# Designing a minibinder for spore coat protein Z

Target, spore coat protein Z from Bacillaceae: MAEITTGPFRAPANILGAPGVAPNFLIIVLKNPTNETQEVRVEVHECPGPNAPVIPPGARCATSAETVETLICNEIVLINSDRCRDVFVTVTAGNIYRVTISGDIDLKAEKVEVSVVGTDAQFRFHDPSMFFRHEDFIKVDDDDDDDDD

Starting binder: HRRRRRRRRHQIFIVLDDVDYDALSELVQLLAELIANDDDDDDDTVDIYLRYRLNGREYTTLYRYDYRTKEWDAWLI

The predicted pose of the binder on its target:
């Protein structure tokens, strides 16, 4: 049982190359290429943004005020052999998102396969800053193995 | 006399090296403007396959312009 995540990313103010067109959805695409029914949990967290701090004269960095993270999607998805399922999540331009998927999924894509894409309200435009292939996920792992043989 | 109009989708393939997001957005807007201002009305659509590297990852976006509707689509593939 593994847990993988995109890490945090920001929905841009406008979709790349499309001024005035805001991102409105994340689509989490799931495929089960195996011969067994598989199950995953899809979680999406949101932080409000942007919250740019004032950088003092002579400094090269500053930290913003903290914001509250909210769980906006928590879906258990069963996927039969050779089937696809989508999870649609509404997003607000400027906010920070994190997609985390657990269950019958791992970084090697041995069970459920995943991609994430951000799109406008009419599903016409994709944005690469909100696009994650399975290989773009990282493992959420606090299983520090301190039992060396 | 039969219709002999060939319904050919013109395909353009563009390869870029490393770009940043804002520079890429400006390039895409310029490209869209050039295509939309093209007065060649012989084709129904034009497909532009733009390959680029952004933040260390390679992407290909299909930009499709329909000369009749004057609308763009942009899909990651």
């Amino acid at each position: 049982m593994a847990e993988i995540t995109t890490g945090p990313f920001r929905a841009p103010a406008n979709i790349l190359g499309a001024p005035g067109v805001a991102p409105n959805f994340l689509i989490i695409v799931l495929k089960n290429p195996t011969n067994e029914t598989q199950e995953v949990r899809v979680e999406v967290h949101e932080c409000p943004g942007p919250n740019a701090p004032v950088i003092p004269p002579g400094a090269r960095c500053a930290t913003s005020a903290e914001t509250v993270e909210t769980l906006i999607c928590n879906e258990i998805v069963l996927i039969n052999s050779d089937r696809c399922r989508d999870v649609f999540v509404t997003v607000t331009a400027g906010n920070i998102y994190r997609v985390t998927i657990s269950g019958d999924i791992d970084l090697k894509a041995e069970k459920v396969e995943v991609s994430v894409v951000g799109t406008d309200a009419q599903f016409r435009f994709h944005d690469p800053s909100m696009f994650f292939r399975h290989e773009d996920f990282i493992k959420v792992d606090d299983d520090d193995d301190d039992d060396d043989d | 006399h039969r219709r002999r109009r060939r319904r050919r989708r013109h395909q353009i393939f563009i390869v870029l090296d490393d770009v940043d997001y804002d520079a890429l957005s400006e390039l895409v807007q310029l490209l869209a403007e050039l295509i939309a201002n093209d007065d060649d009305d012989d084709d129904d659509t034009v497909d532009i396959y733009l390959r680029y590297r952004l933040n260390g990852r390679e992407y290909t976006t299909l930009y499709r312009y329909d000369y009749r509707t004057k609308e763009w689509d942009a899909w990651l593939i």

Nothing here was measured: all structures and effects on binding are computational predictions.

## p.Tyr21Phe and p.Tyr59Phe

Binder Tyr21 hydrogen-bonds to target Asp127 and the Leu16 backbone, while binder Tyr59 rests against target Pro128 and Phe131. What happens without their hydroxyls?

Prediction: The variant is expected to reduce affinity. Both rings keep their nonpolar contacts, but position 21 loses its hydrogen bonds, and binder Ser25 and Gln29 let go of target Gly17. The Tyr21 hydroxyl may help anchor the first helix.

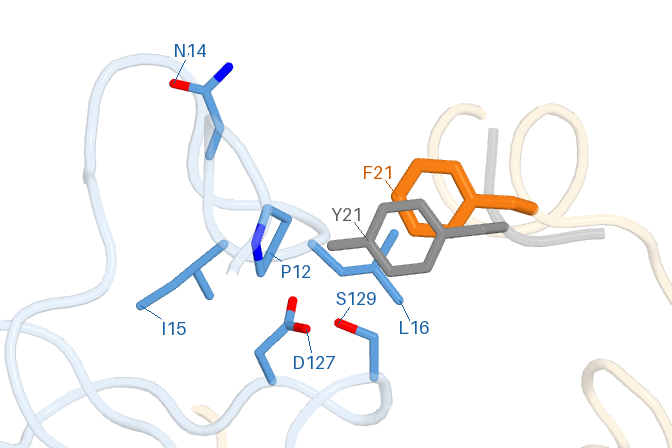
The p.Tyr21Phe site near target Leu16 and Asp127, with the old side chain gray, the new one orange and target residues blue. In every panel, a dashed line is a polar contact in that particular model; only those that persist from model to model count as bonds in the text.

## p.Leu24Trp and p.Ala74Trp

Binder Leu24 touches target Leu16. Binder Ala74 lies against target Phe125 and pairs, backbone to backbone, with Arg124 and His126. How does tryptophan fare at both sites?

Prediction: A large drop in affinity is expected. No reliable complex emerges, perhaps because one or both rings are too bulky.

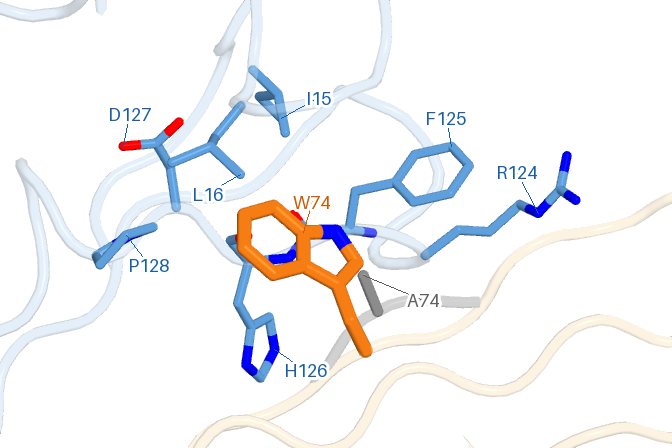
The p.Ala74Trp mutation, laid onto the earlier design's pose, near target Leu16 and Arg124 to Pro128.

## p.Tyr59His and p.Ala74Ser

What if binder Tyr59, against target Pro128 and Phe131, and binder Ala74, against target Phe125, both become more polar?

Prediction: These mutations are expected to reduce affinity sharply, and the binder's placement becomes uncertain. Polar groups may be poorly suited to these nonpolar surfaces.

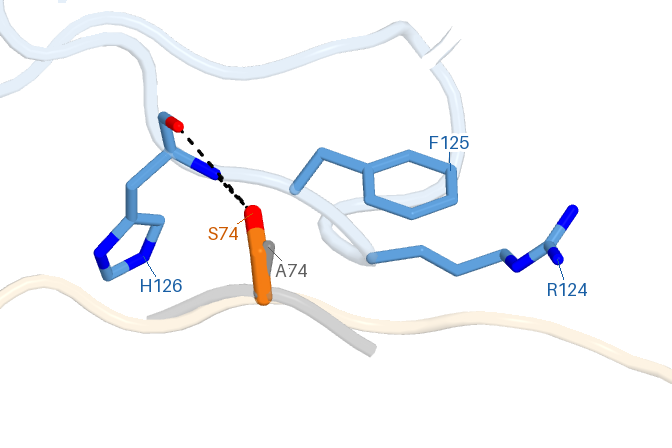
The p.Ala74Ser site beside target Arg124, Phe125 and His126.

## p.Tyr52Leu and p.Glu71Arg

Binder Tyr52 contacts target Pro128, and binder Glu71 forms a salt bridge with target Arg124. What follows from replacing the ring and reversing the charge?

Prediction: Affinity is expected to fall steeply, with no dependable binding arrangement. Repulsion from Arg124 is plausible, as is poorer coverage of Pro128.

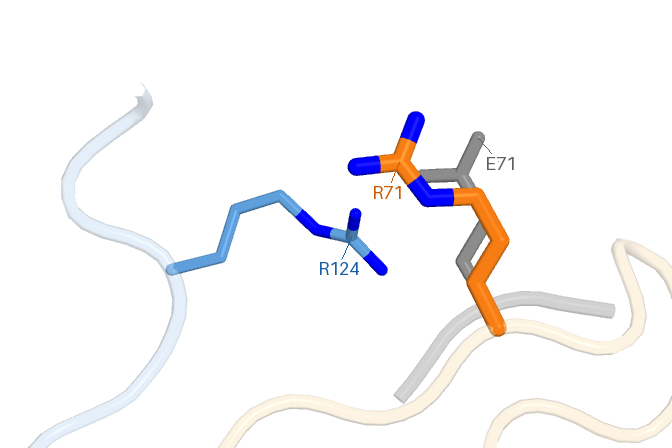
The p.Glu71Arg site with target Arg124.

## p.Leu24Arg and p.Leu54His

Binder Leu24 and Leu54 meet target Leu16 and Pro128, respectively. How do arginine and histidine compare?

Prediction: The pair is expected to reduce affinity greatly. The model cannot place the binder with confidence, possibly because burying charged or polar groups against hydrocarbon is costly.

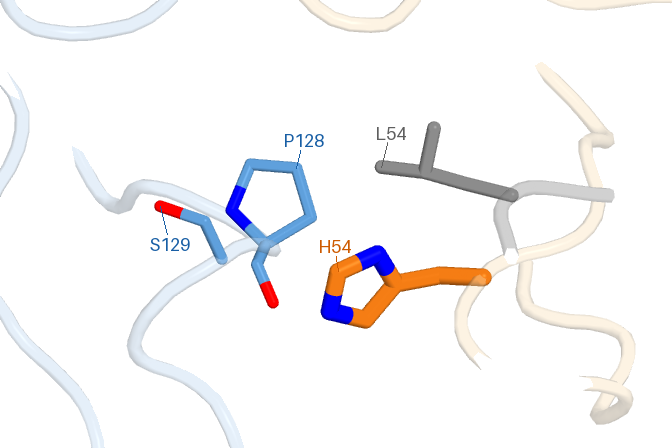
The p.Leu54His mutation, laid onto the earlier design's pose, near target Pro128 and Ser129.

## p.Ala32Met and p.Leu76Ile

Binder Ala32 has no consistent target contact. Binder Leu76 touches target His126, Asp127, Pro128 and Phe131, and its backbone hydrogen-bonds to His126. What comes of lengthening one and reshaping the other?

Prediction: The variant is expected to enhance affinity and becomes the best design so far, so both mutations carry forward. Met32 only grazes target Gly17, and Ile76 keeps leucine's contacts, leaving the gain largely unexplained. Isoleucine's preference for strands may contribute.

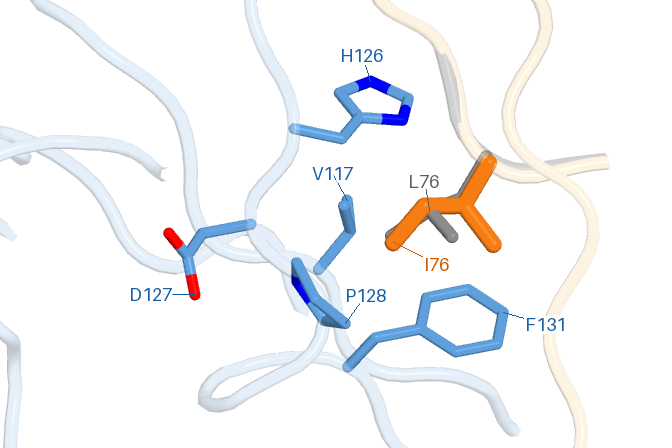
The p.Leu76Ile site among target Val117, His126, Asp127, Pro128 and Phe131.

## p.Asp73Ser and p.Ile76Met

Binder Asp73 forms a salt bridge with target Arg124, and binder Ile76 covers target His126 to Pro128 and Phe131. What do serine and methionine do here?

Prediction: Affinity is expected to stay about the same, and neither mutation is kept. Ser73 merely brushes Arg124 and Phe125, while Met76 retains the contacts except Asp127. The salt bridge may be dispensable.

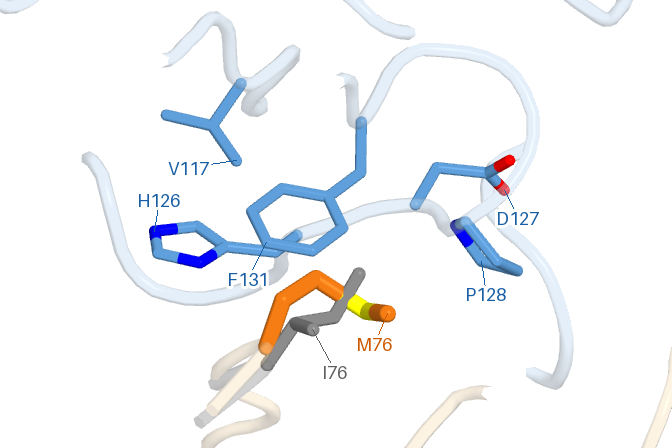
The p.Ile76Met site near target His126, Asp127, Pro128 and Phe131.

## p.Leu24Ile and p.Ile76Leu

Binder Leu24 sits against target Leu16, and binder Ile76 against the patch around target Pro128. What if they trade isomers?

Prediction: The swap is expected to reduce affinity substantially. Both positions keep their partners, and binder Tyr52 gains target Leu16, but binder Tyr21, Val28 and Arg57 lose packing against target Asp127, Leu16 and Asp136, respectively. Isoleucine's branching may unsettle the helix, and restoring Leu76 may also cost something.

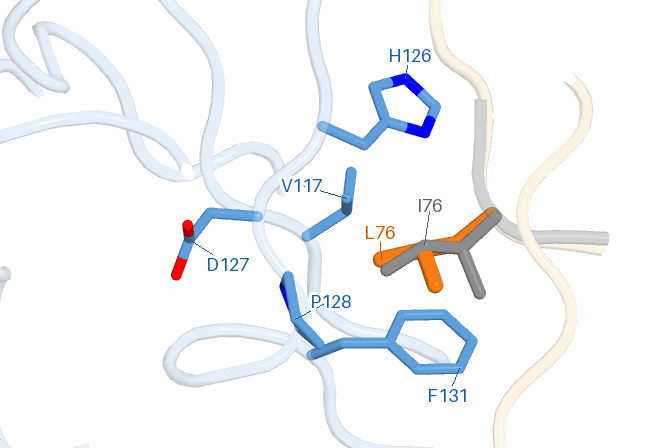
The p.Ile76Leu site near target His126, Asp127, Pro128 and Phe131.

## p.Ser25Leu and p.Ala74Trp

Binder Ser25 hydrogen-bonds to the backbone of target Gly17, and binder Ala74 adjoins target Phe125. How do larger hydrophobic residues perform?

Prediction: Much weaker binding is expected, and no convincing complex forms. Leucine's side chain cannot hydrogen-bond, and tryptophan may crowd the paired backbones.

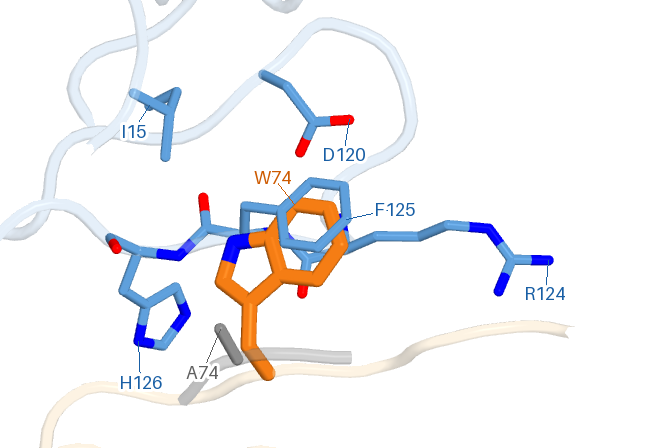
The p.Ala74Trp mutation, laid onto the earlier design's pose, near target Ile15, Asp120 and Arg124 to His126.

## p.Leu24Phe and p.Glu71Leu

Binder Leu24 contacts target Leu16, while binder Glu71 pairs its charge with target Arg124. What is the effect of adding a ring and removing that charge?

Prediction: Together they are expected to reduce affinity severely. Both new residues touch the same partners, but the salt bridge disappears, and binder Tyr21 loses its hydrogen bonds to target Leu16 and Asp127. Phe24 may displace this helix neighbor.

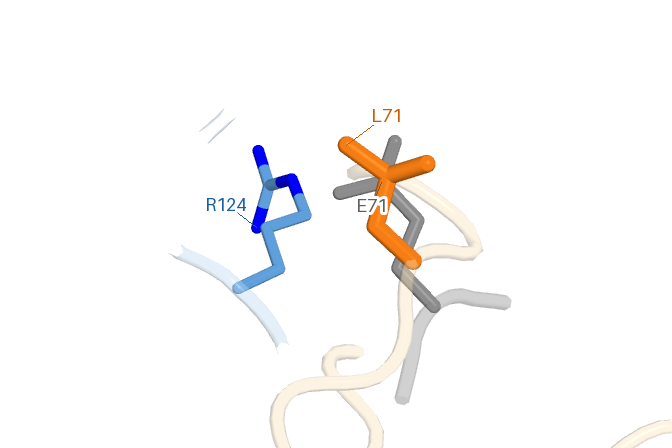
The p.Glu71Leu site with target Arg124.

## p.Tyr59Val and p.Ala74Gln

In the best design so far, binder Tyr59 covers target Pro128 and Phe131 and hydrogen-bonds to the Pro128 backbone. Binder Ala74 meets target Phe125. What if the first shrinks and the second grows?

Prediction: Affinity is expected to decline. Gln74 adds hydrogen bonds to the target backbone at Leu16 and His126, as binder Arg57 does at Pro128. However, Val59 only skims Pro128 and Arg133, and binder Tyr21 and Ile76 lose packing against target Asp127. Lost packing may outweigh the new bonds.

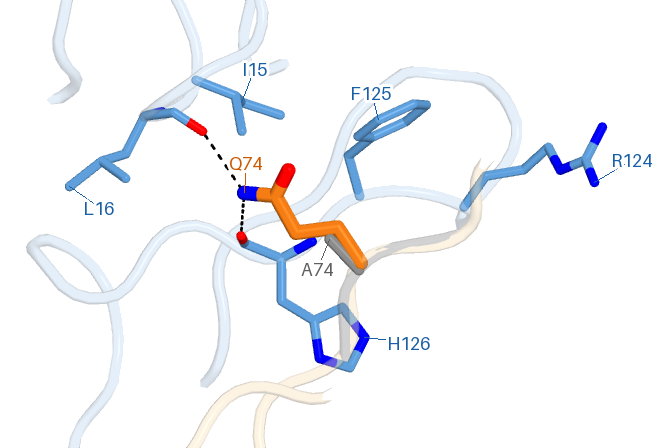
The p.Ala74Gln site near target Ile15, Leu16 and Arg124 to His126.

## p.Tyr59Phe and p.Thr61His

Binder Tyr59 uses its ring against target Pro128 and Phe131 and its hydroxyl against the Pro128 backbone. Binder Thr61 makes no lasting target contact. What do phenylalanine and histidine bring?

Prediction: This combination is expected to enhance affinity, and both mutations join the best design so far. Phe59 preserves the ring contacts, while binder His61 and Arg57 gain hydrogen bonds to the target backbone at His126 and Pro128, respectively. Binder Val28 loses target Leu16. The new bonds may explain the gain, though neither mutation is tested alone.

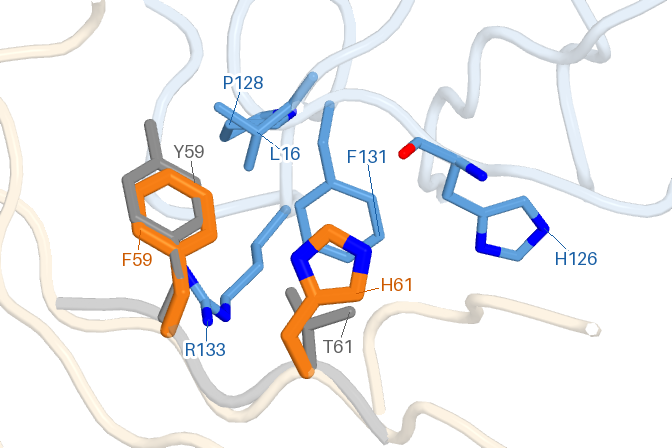
The p.Tyr59Phe and p.Thr61His sites near target Leu16, His126, Pro128, Phe131 and Arg133.

## p.Gln29Arg and p.Ala74Met

Binder Gln29 lies along target Gly17 and Pro19, and binder Ala74 beside target Phe125. What do longer side chains change?

Prediction: The mutations are expected to reduce affinity. Arg29 keeps Pro19 but loses Gly17, and Met74 reproduces alanine's contacts. Position 74 may favor alanine's size and nonpolar character, though the contacts do not settle the cause.

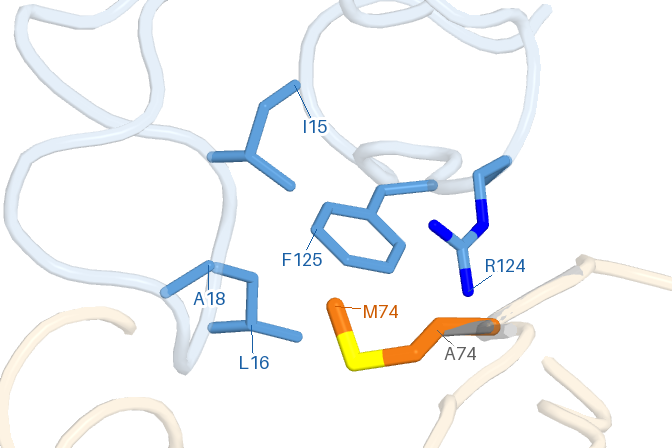
The p.Ala74Met site near target Ile15, Leu16, Ala18, Arg124 and Phe125.

## p.Arg2His and p.Gln29Gly

Binder Arg2 has no regular target partner, whereas binder Gln29 touches target Gly17 and Pro19. How much do these side chains matter?

Prediction: Little change in affinity is expected, so the best design so far stands. His2 finds no partner either, and Gly29 has only a faint contact with Gly17. Gln29 therefore seems to contribute little.

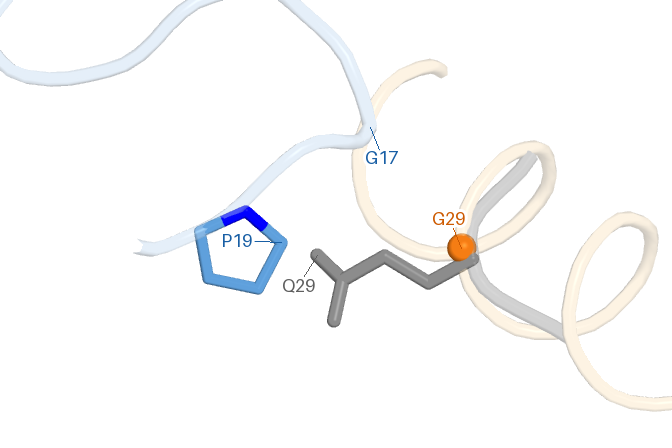
The p.Gln29Gly site beside target Gly17 and Pro19.

## p.Arg9Val and p.Asp73Ser

Binder Arg9 does not consistently reach the target, and binder Asp73 bridges to target Arg124. What happens when both are neutralized?

Prediction: The variant is expected to leave affinity essentially unchanged and is not retained. Val9 stays unengaged, Ser73 lightly touches Arg124 and Phe125, and binder Trp75 gains a hydrogen bond to the backbone of target Phe123. Binder Glu71 may supply enough negative charge for Arg124.

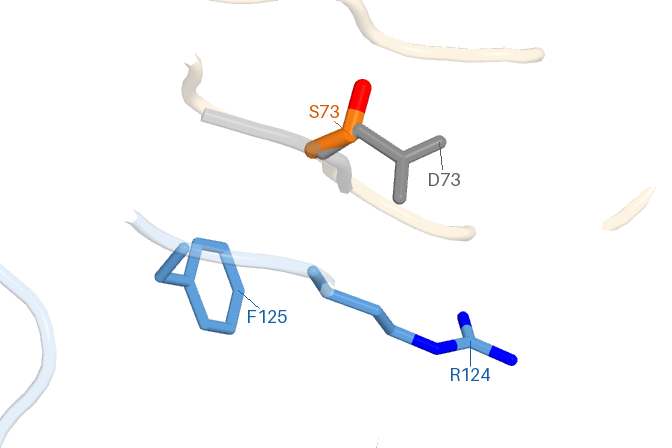
The p.Asp73Ser site beside target Arg124 and Phe125.

## p.Glu58Lys and p.Asp73Ser

Binder Glu58 hydrogen-bonds through its backbone to target Arg133, and binder Asp73 pairs with target Arg124. What if both acids go?

Prediction: About equal affinity is expected, and neither mutation carries forward. Ser73 again makes only glancing contacts. Lys58 keeps the backbone bond, which probably explains why this charge reversal is tolerated.

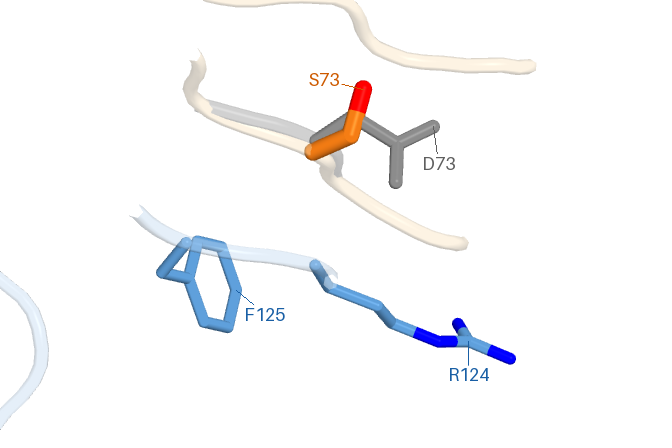
The p.Asp73Ser site with target Arg124 and Phe125.

## p.Tyr63Ile and p.Ala74Pro

Binder Tyr63 just reaches target Leu16, and binder Ala74 pairs with the target backbone at Arg124 and His126. How do isoleucine and proline fare?

Prediction: They are expected to reduce affinity drastically. Ile63 loses contact, and Pro74 still touches target Phe125 but gives up the backbone pairing. Binder His61 shifts from bonding target His126 to touching Pro128, while binder Asp73 and Trp75 lose their bonds to Arg124. Proline lacks a backbone NH, so it probably disrupts the strand's pairing.

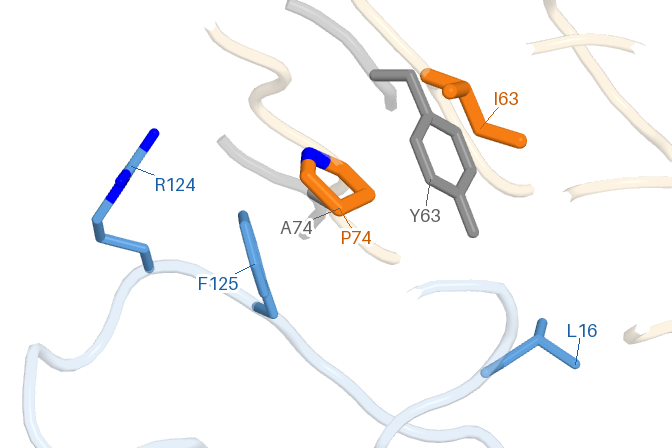
The p.Ala74Pro and p.Tyr63Ile sites near target Leu16, Arg124 and Phe125.

## The resulting design

The best design overall carries p.Ala32Met, p.Tyr59Phe, p.Thr61His and p.Leu76Ile. It is expected to enhance affinity greatly over the starting binder, and its interface is modelled with confidence.

Final binder: HRRRRRRRRHQIFIVLDDVDYDALSELVQLLMELIANDDDDDDDTVDIYLRYRLNGREFTHLYRYDYRTKEWDAWII

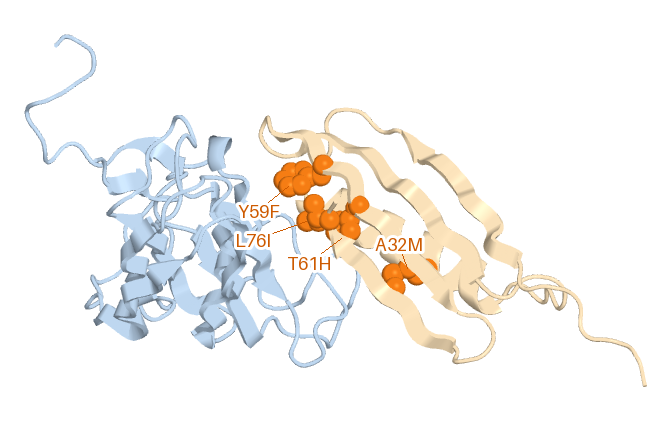
The whole final complex, with the target pale blue, the binder pale orange and side chains that differ from the start as orange spheres.

## What this target wants from a binder

Because mutations come in pairs, preferences at single positions are inferences.

The predictions favor a binder strand that pairs with target Arg124 to His126, with small, nonpolar Ala74 against Phe125 and binder Trp72 and Trp75 on either side. Acidic Glu71 appears more important to target Arg124 than Asp73 does.

Around target Pro128 and Phe131, they favor hydrophobic cover from binder Tyr52, Leu54, a six-membered ring at 59 and isoleucine or methionine at 76. Binder His61 and Arg57 supply hydrogen bonds to the nearby target backbone, and Arg57 also forms a salt bridge with target Asp136.

At target Leu16 and Gly17, they favor a binder helix with leucine at 24 and hydrogen-bonding hydroxyls on Tyr21 and Ser25.

Binder positions 2, 9, 58 and 73 tolerate the substitutions tried, and 29 tolerates glycine. The predictions argue against replacing Leu24 or Ala74, removing the charge of Glu71, or putting smaller or more polar side chains against the target's Pro128 patch.